Side-chain edits to a minibinder against a DUF3168 protein

A leucine sits amid the acidic residues of a loop on the target, a DUF3168 domain-containing protein from Sphingomonadaceae. This loop, the neighboring strands and a helix form the site for a two-helix minibinder. All structures and binding outcomes here are computational estimates, and none has been measured.

Target sequence: MSAIHAAALDAQFNAPGSAAADYDDGLSVLPIRVILSQPDVLAGAGQQIVTATMIIDMRRSEVPSPAHSAVVRVGERDADGVLNVSASYQLVDEPLSDVEGLTWSCGAELIAP

Starting binder: DALLDLLETYAAGVRLYRRKAREHRGAGGSVYLIYRHYHHMYRRRYRYWLPIYRRYRAARARANN

This is the structural model for those sequences.
Amino acid sequence: MSAIHAAALDAQFNAPGSAAADYDDGLSVLPIRVILSQPDVLAGAGQQIVTATMIIDMRRSEVPSPAHSAVVRVGERDADGVLNVSASYQLVDEPLSDVEGLTWSCGAELIAP
Amino acid sequence: DALLDLLETYAAGVRLYRRKAREHRGAGGSVYLIYRHYHHMYRRRYRYWLPIYRRYRAARARANN
Repeated sequence: MSAIHAAALDAQFNAPGSAAADYDDGLSVLPIRVILSQPDVLAGAGQQIVTATMIIDMRRSEVPSPAHSAVVRVGERDADGVLNVSASYQLVDEPLSDVEGLTWSCGAELIAP
Repeated sequence: DALLDLLETYAAGVRLYRRKAREHRGAGGSVYLIYRHYHHMYRRRYRYWLPIYRRYRAARARANN
């Protein structure tokens, strides 16, 4: 896979519209960048059964093999690198790779506060 | 031109996943939602890089004058 494609994704995952997160698989916690999408907001289709409240995109370079049931805490990092969590999601469904093999898309369910 | 090749790849992704989503719309379920998500993902990638490429091309044209 071309280095330019990976670099382009790195730029996009650090641009407005992306978010800071901690990926926690129960063994370790990784600071990552994510892009969030709500499936029922993206299309005017309206009449689909939604199995997840969110889709979380993660770069394969940050999370090589997403675990089912891992927790992704999404928020903002302060100047000290501490994540101020605004929402937590548990990954559900099988992770799906994009055609370039650079991004994982995972269904996720909001963990109630 | 690396940026043009990038945009062509993203445009191909947009077309591919738009077609796949349309083919599965009536079926419902997760397959349609997945293809719709990838269609939007590649559209987002394309929309992000297109203005950057246009600025690059304009700057190159001015430098060549």

Edits are always to the binder, and numbered residues belong to the target unless labeled otherwise. Each variant is compared with the baseline, the best design up to that point.

The first variant combines A to R at position 27 with S to Y at position 30, neither of which steadily touches the target. The pair strongly favors predicted binding and becomes the baseline. Binder Y30 lies against D93 and E94 and hydrogen-bonds to the backbone of E94 and G107, while binder R27 only grazes Q47. The tyrosine's longer reach probably matters most, though it is not tested alone.

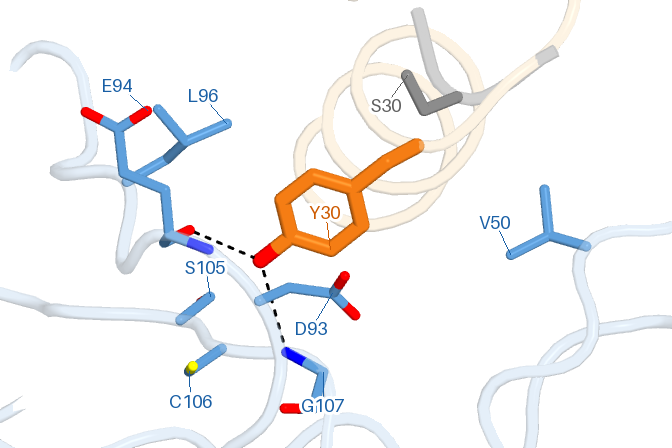
S to Y at position 30 near D93, E94 and G107, with the old side chain gray, the new one orange and target residues blue. Only one of the repeated predictions is pictured each time, with dashes for its possible hydrogen bonds; only those that persist from model to model count as bonds in the text.

Next come I to E at position 34, R to H at position 36 and R to H at position 45. The isoleucine rests on I55 and L96, binder R36 touches D40, and binder R45 forms salt bridges with D98 and E100. Predicted binding is greatly diminished, and no reliable pose emerges. Placing a charge against hydrophobic residues and removing arginines from an acidic surface may both hurt.

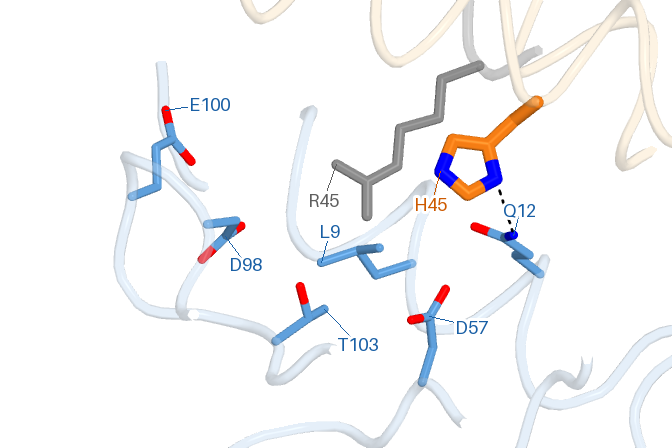
R to H at position 45, with Q12, D98, E100 and T103.

Another variant carries Y to N at position 10, Y to L at position 17 and R to Q at position 45. Binder Y10 brushes H5, A8 and E100, binder Y17 contacts V99 and bonds to its backbone, and the arginine bridges D98 and E100. Predicted binding moves sharply downward, again without a dependable pose. Losing the positive charge at position 45 is a plausible shared cause, but other edits accompany it both times.

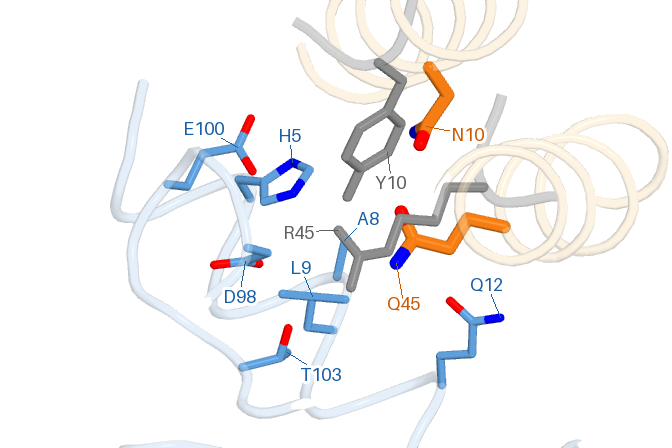
R to Q at position 45 and Y to N at position 10, with H5, A8, D98 and E100.

R to S at position 27, Y to R at position 30 and L to A at position 33 replace a faint contact with Q47, the tyrosine's backbone bonds, and packing on P39 and I55. The model expects binding to fall steeply. Binder R30 gains a salt bridge with D93 but loses the backbone bonds, and the serine and alanine make no lasting contact. Charge pairing apparently cannot offset the combined losses.

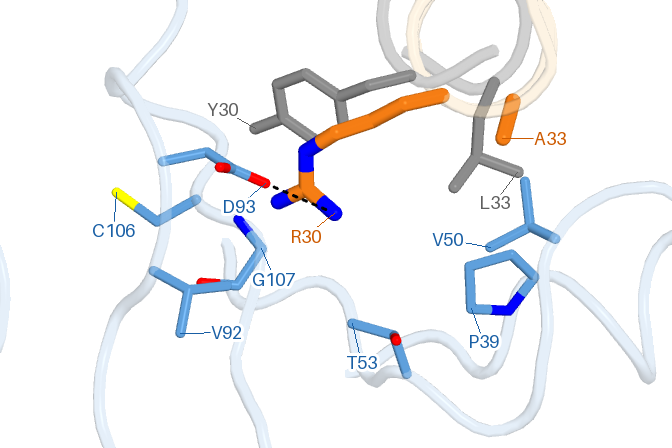
Y to R at position 30 and L to A at position 33, with P39, D93 and G107.

A to D at position 2 changes a residue lying against I4. This variant is predicted to outbind the baseline and replaces it. The aspartate still touches I4, and binder Y32 now meets A43. These contacts do not readily explain the gain, although an acidic residue near a helix's amino terminus can stabilize it.

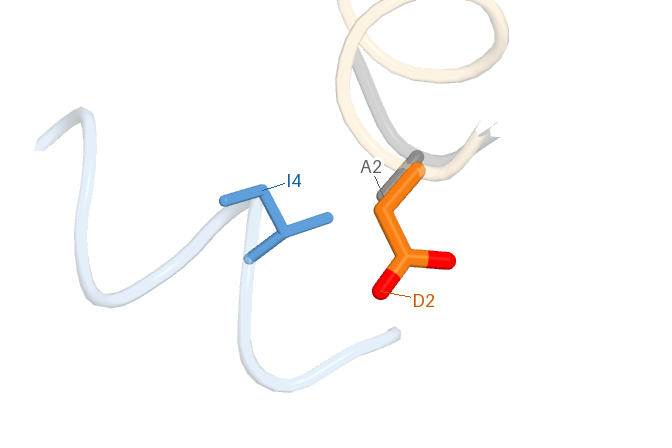
A to D at position 2, beside I4.

T to F at position 9 replaces a threonine that hydrogen-bonds to H5 and touches E100. The edit is predicted to be affinity-neutral and is not kept. The ring contacts the same residues without the hydrogen bond, so packing may be substituting for it.

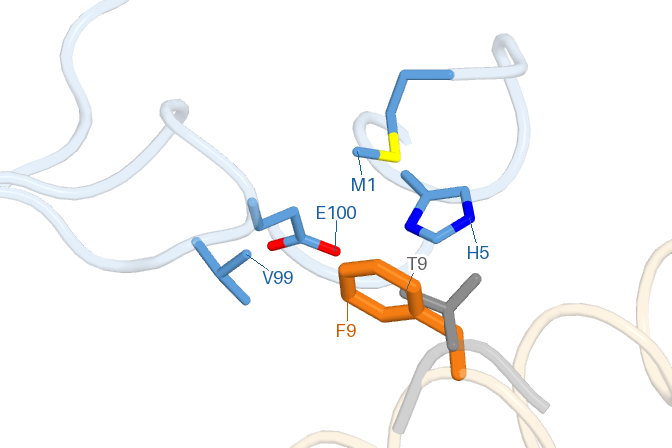
T to F at position 9, with H5, V99 and E100.

T to F at position 9 is then paired with Y to L at position 38. Binder Y38 lies over S97, D98 and S105 and hydrogen-bonds to S105 and the backbone of L96 and D98. The pair strongly disfavors predicted binding. The phenylalanine adds V99 to its contacts, while the leucine only skims the loop. Because the phenylalanine alone is neutral, losing the ring at position 38 is the likely cost in this background.

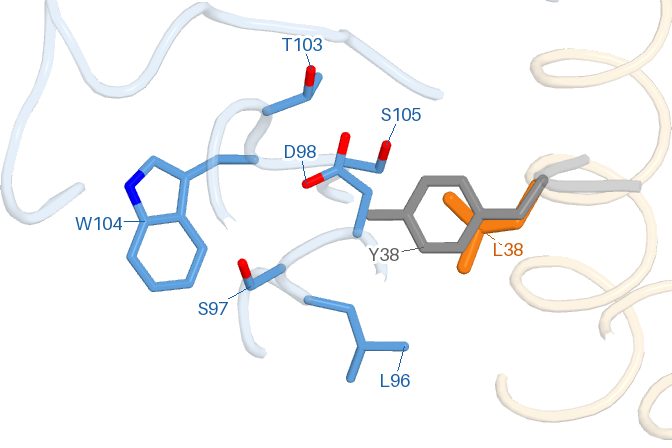
Y to L at position 38, with L96, S97, D98 and S105.

The following variant joins Y to L at position 38 with E to R at position 8, which has no stable target contact, and W to Y at position 49, which rests on A8. Predicted binding is diminished. Binder Y49 adds a bond to the A8 backbone and the arginine stays clear of the target, but the leucine contacts only L96. Thinner coverage of the loop may again be responsible.

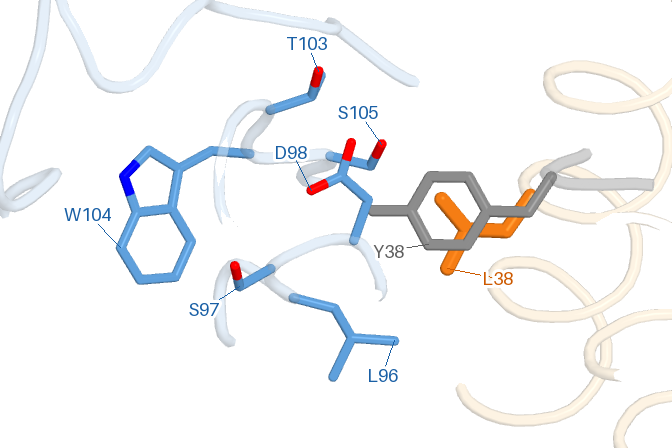
Y to L at position 38, with L96, D98, T103 and S105.

Y to E at position 17 and M to F at position 41 alter the contact with V99 and a methionine that lightly touches Q12, D57 and D98. The predicted direction is steeply downward. The glutamate keeps the V99 contacts, while the phenylalanine reaches F13 and I35, and binder Y30 loses packing on E94 and L96. Repulsion from the acidic loop or crowding by the ring could be the cause.

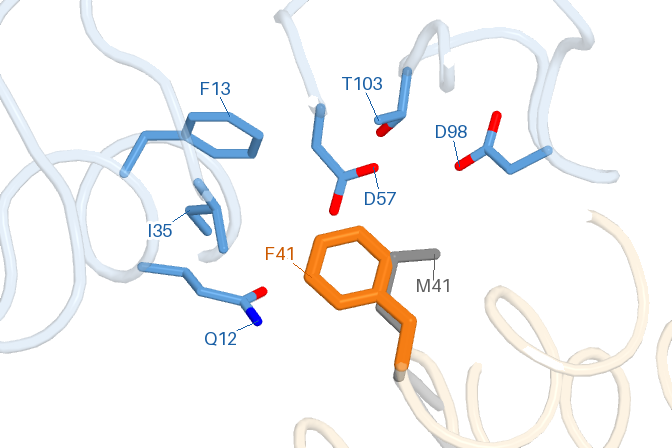
M to F at position 41, with Q12, F13, I35 and D57.

D to N at position 5 and Y to N at position 30 replace an aspartate just touching H5 and the tyrosine spanning D93, E94, L96 and G107. Binding is expected to fall markedly, and the binder finds no convincing placement. Asparagine can form hydrogen bonds but probably lacks the tyrosine's reach and flat surface.

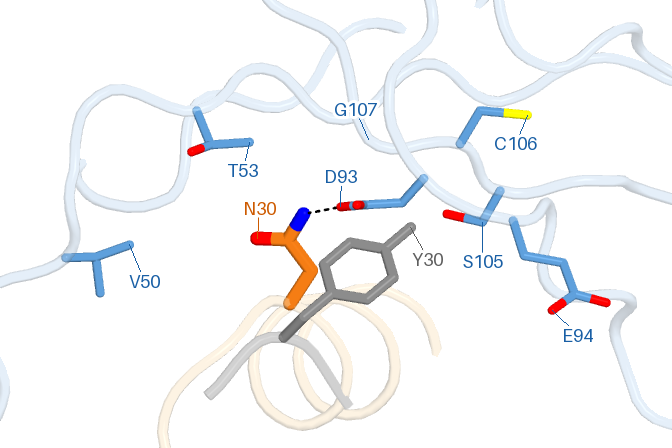
Y to N at position 30, with D93, E94 and G107.

E to R at position 8, T to F at position 9 and W to Y at position 49 are now applied together. The glutamate is off the interface, the threonine meets H5 and E100, and the tryptophan meets A8. This binder outperforms the baseline in prediction, and all three edits are carried forward. Binder F9 covers H5, V99 and E100, and binder Y49 bonds to the A8 backbone. The arginine makes no steady contact but may complement the target's negative charge; no edit can be credited individually.

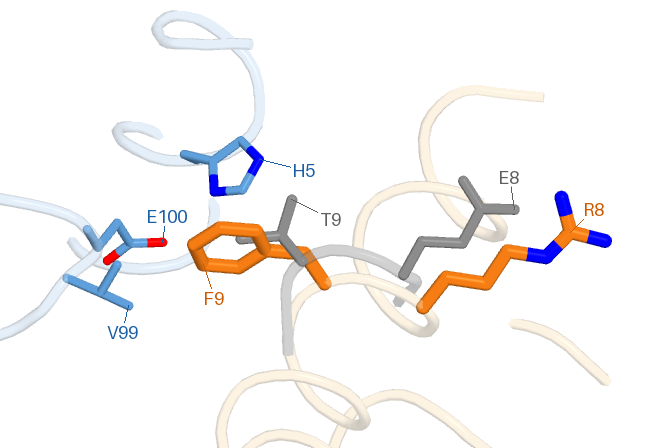
T to F at position 9 and E to R at position 8, with H5, V99 and E100.

G to A at position 13 and N to S at position 64, both without regular target contact, accompany Y to L at position 38, where the tyrosine still binds the loop. The set is predicted to be affinity-neutral, and the baseline stands. The leucine makes only faint contact, but the alanine brushes V99 and binder Y42 gains contacts with V99 and E100. These additions, or alanine's preference for helices, may compensate, so the cost of leucine appears to depend on context.

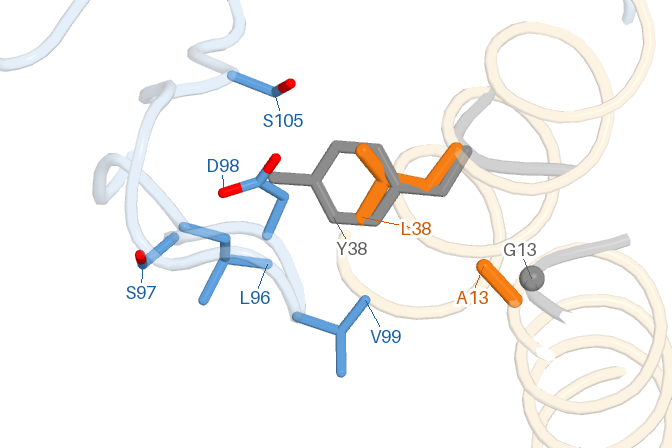
Y to L at position 38 and G to A at position 13, with D98, V99 and S105.

Y to V at position 17, V to Y at position 31 and R to Y at position 36 affect contacts with D98 and V99, a slight touch on L96, and a salt bridge with D40. Together they strongly disfavor predicted binding, leaving no trustworthy pose. Lost loop contacts, added bulk and lost charge are all possible causes.

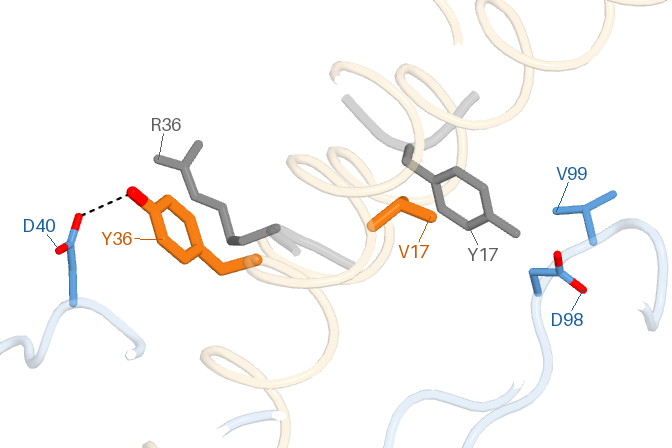
R to Y at position 36 and Y to V at position 17, with D40, D98 and V99.

Y to F at position 38 and Y to W at position 49 remove the hydroxyls that bond to the loop and S105, and to A8, respectively. Predicted binding is preserved, and neither edit is adopted. Binder F38 lies over L96, S97, D98 and S105, and the tryptophan covers A8 and A11. Ring packing seems able to stand in for these hydrogen bonds.

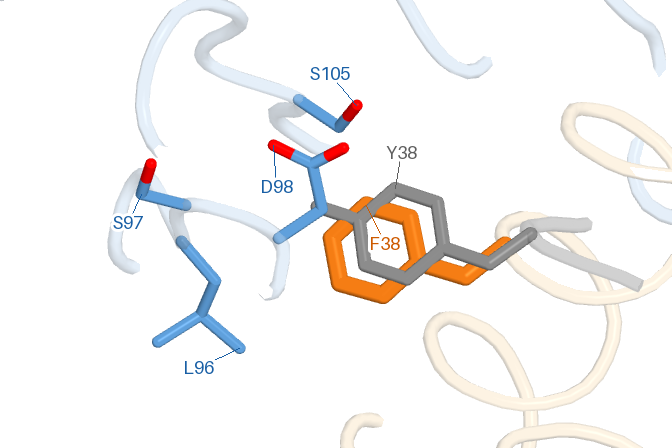
Y to F at position 38, with L96, S97, D98 and S105.

L to I at position 33 and R to K at position 36 change the residues contacting P39, A43 and I55, and D40, respectively. Predicted binding shows no clear shift, so the baseline remains. The isoleucine retains P39 and I55, while the lysine forms no persistent contact, suggesting that the D40 salt bridge is dispensable.

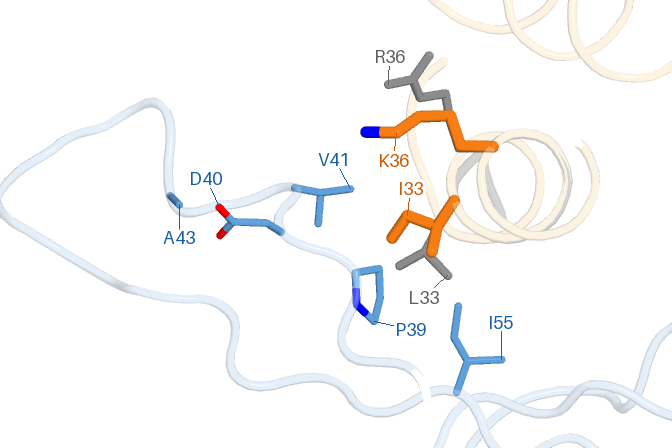
L to I at position 33 and R to K at position 36, with P39, D40 and I55.

L to F at position 33 alone replaces the leucine seated among P39, A43 and I55. The model expects a large fall in binding. The ring contacts P39, D40 and V50 and leaves A43 and I55, suggesting that it fits poorly where a branched aliphatic side chain sits well.

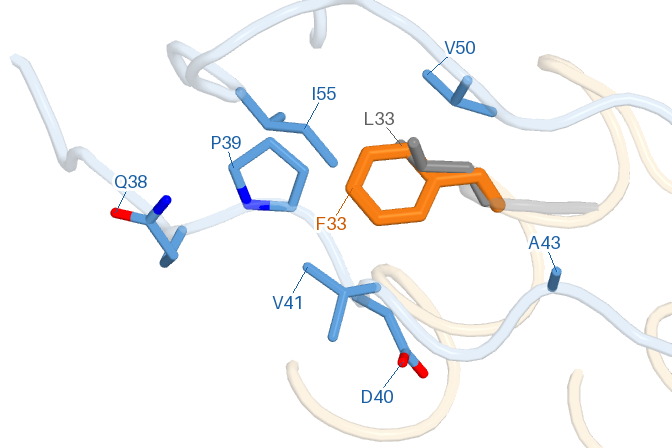
L to F at position 33, with P39, D40, A43, V50 and I55.

The best design overall retains D2, R8, F9, R27, Y30 and Y49 as its edited binder residues. Its modeled interface is confident, and it is predicted to bind far better than the start.

Final binder: DDLLDLLRFYAAGVRLYRRKAREHRGRGGYVYLIYRHYHHMYRRRYRYYLPIYRRYRAARARANN

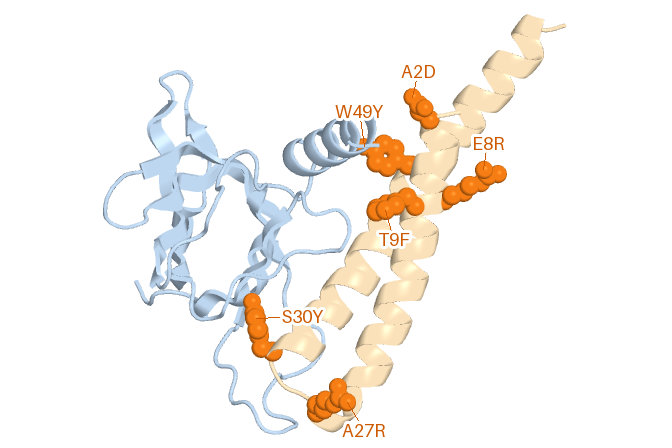
The final complex, with the target pale blue, the binder pale orange and side chains that differ from the start as orange spheres.

The predictions favor a binder that covers the acidic loop with aromatic rings. Tyrosine at position 30 reaches the E94 and G107 backbones, tyrosine or phenylalanine at position 38 covers L96 through D98, and tyrosine at position 17 meets V99. Near I55, they favor leucine or isoleucine at position 33 and a hydrophobic residue at position 34, with arginine at position 45 facing E100. Support for positions 17, 34 and 45 comes only from combined edits. Aspartate suits position 2, and either tyrosine or tryptophan suits position 49 against A8. The predictions argue against phenylalanine at position 33, arginine or asparagine at position 30 and, depending on context, leucine at position 38.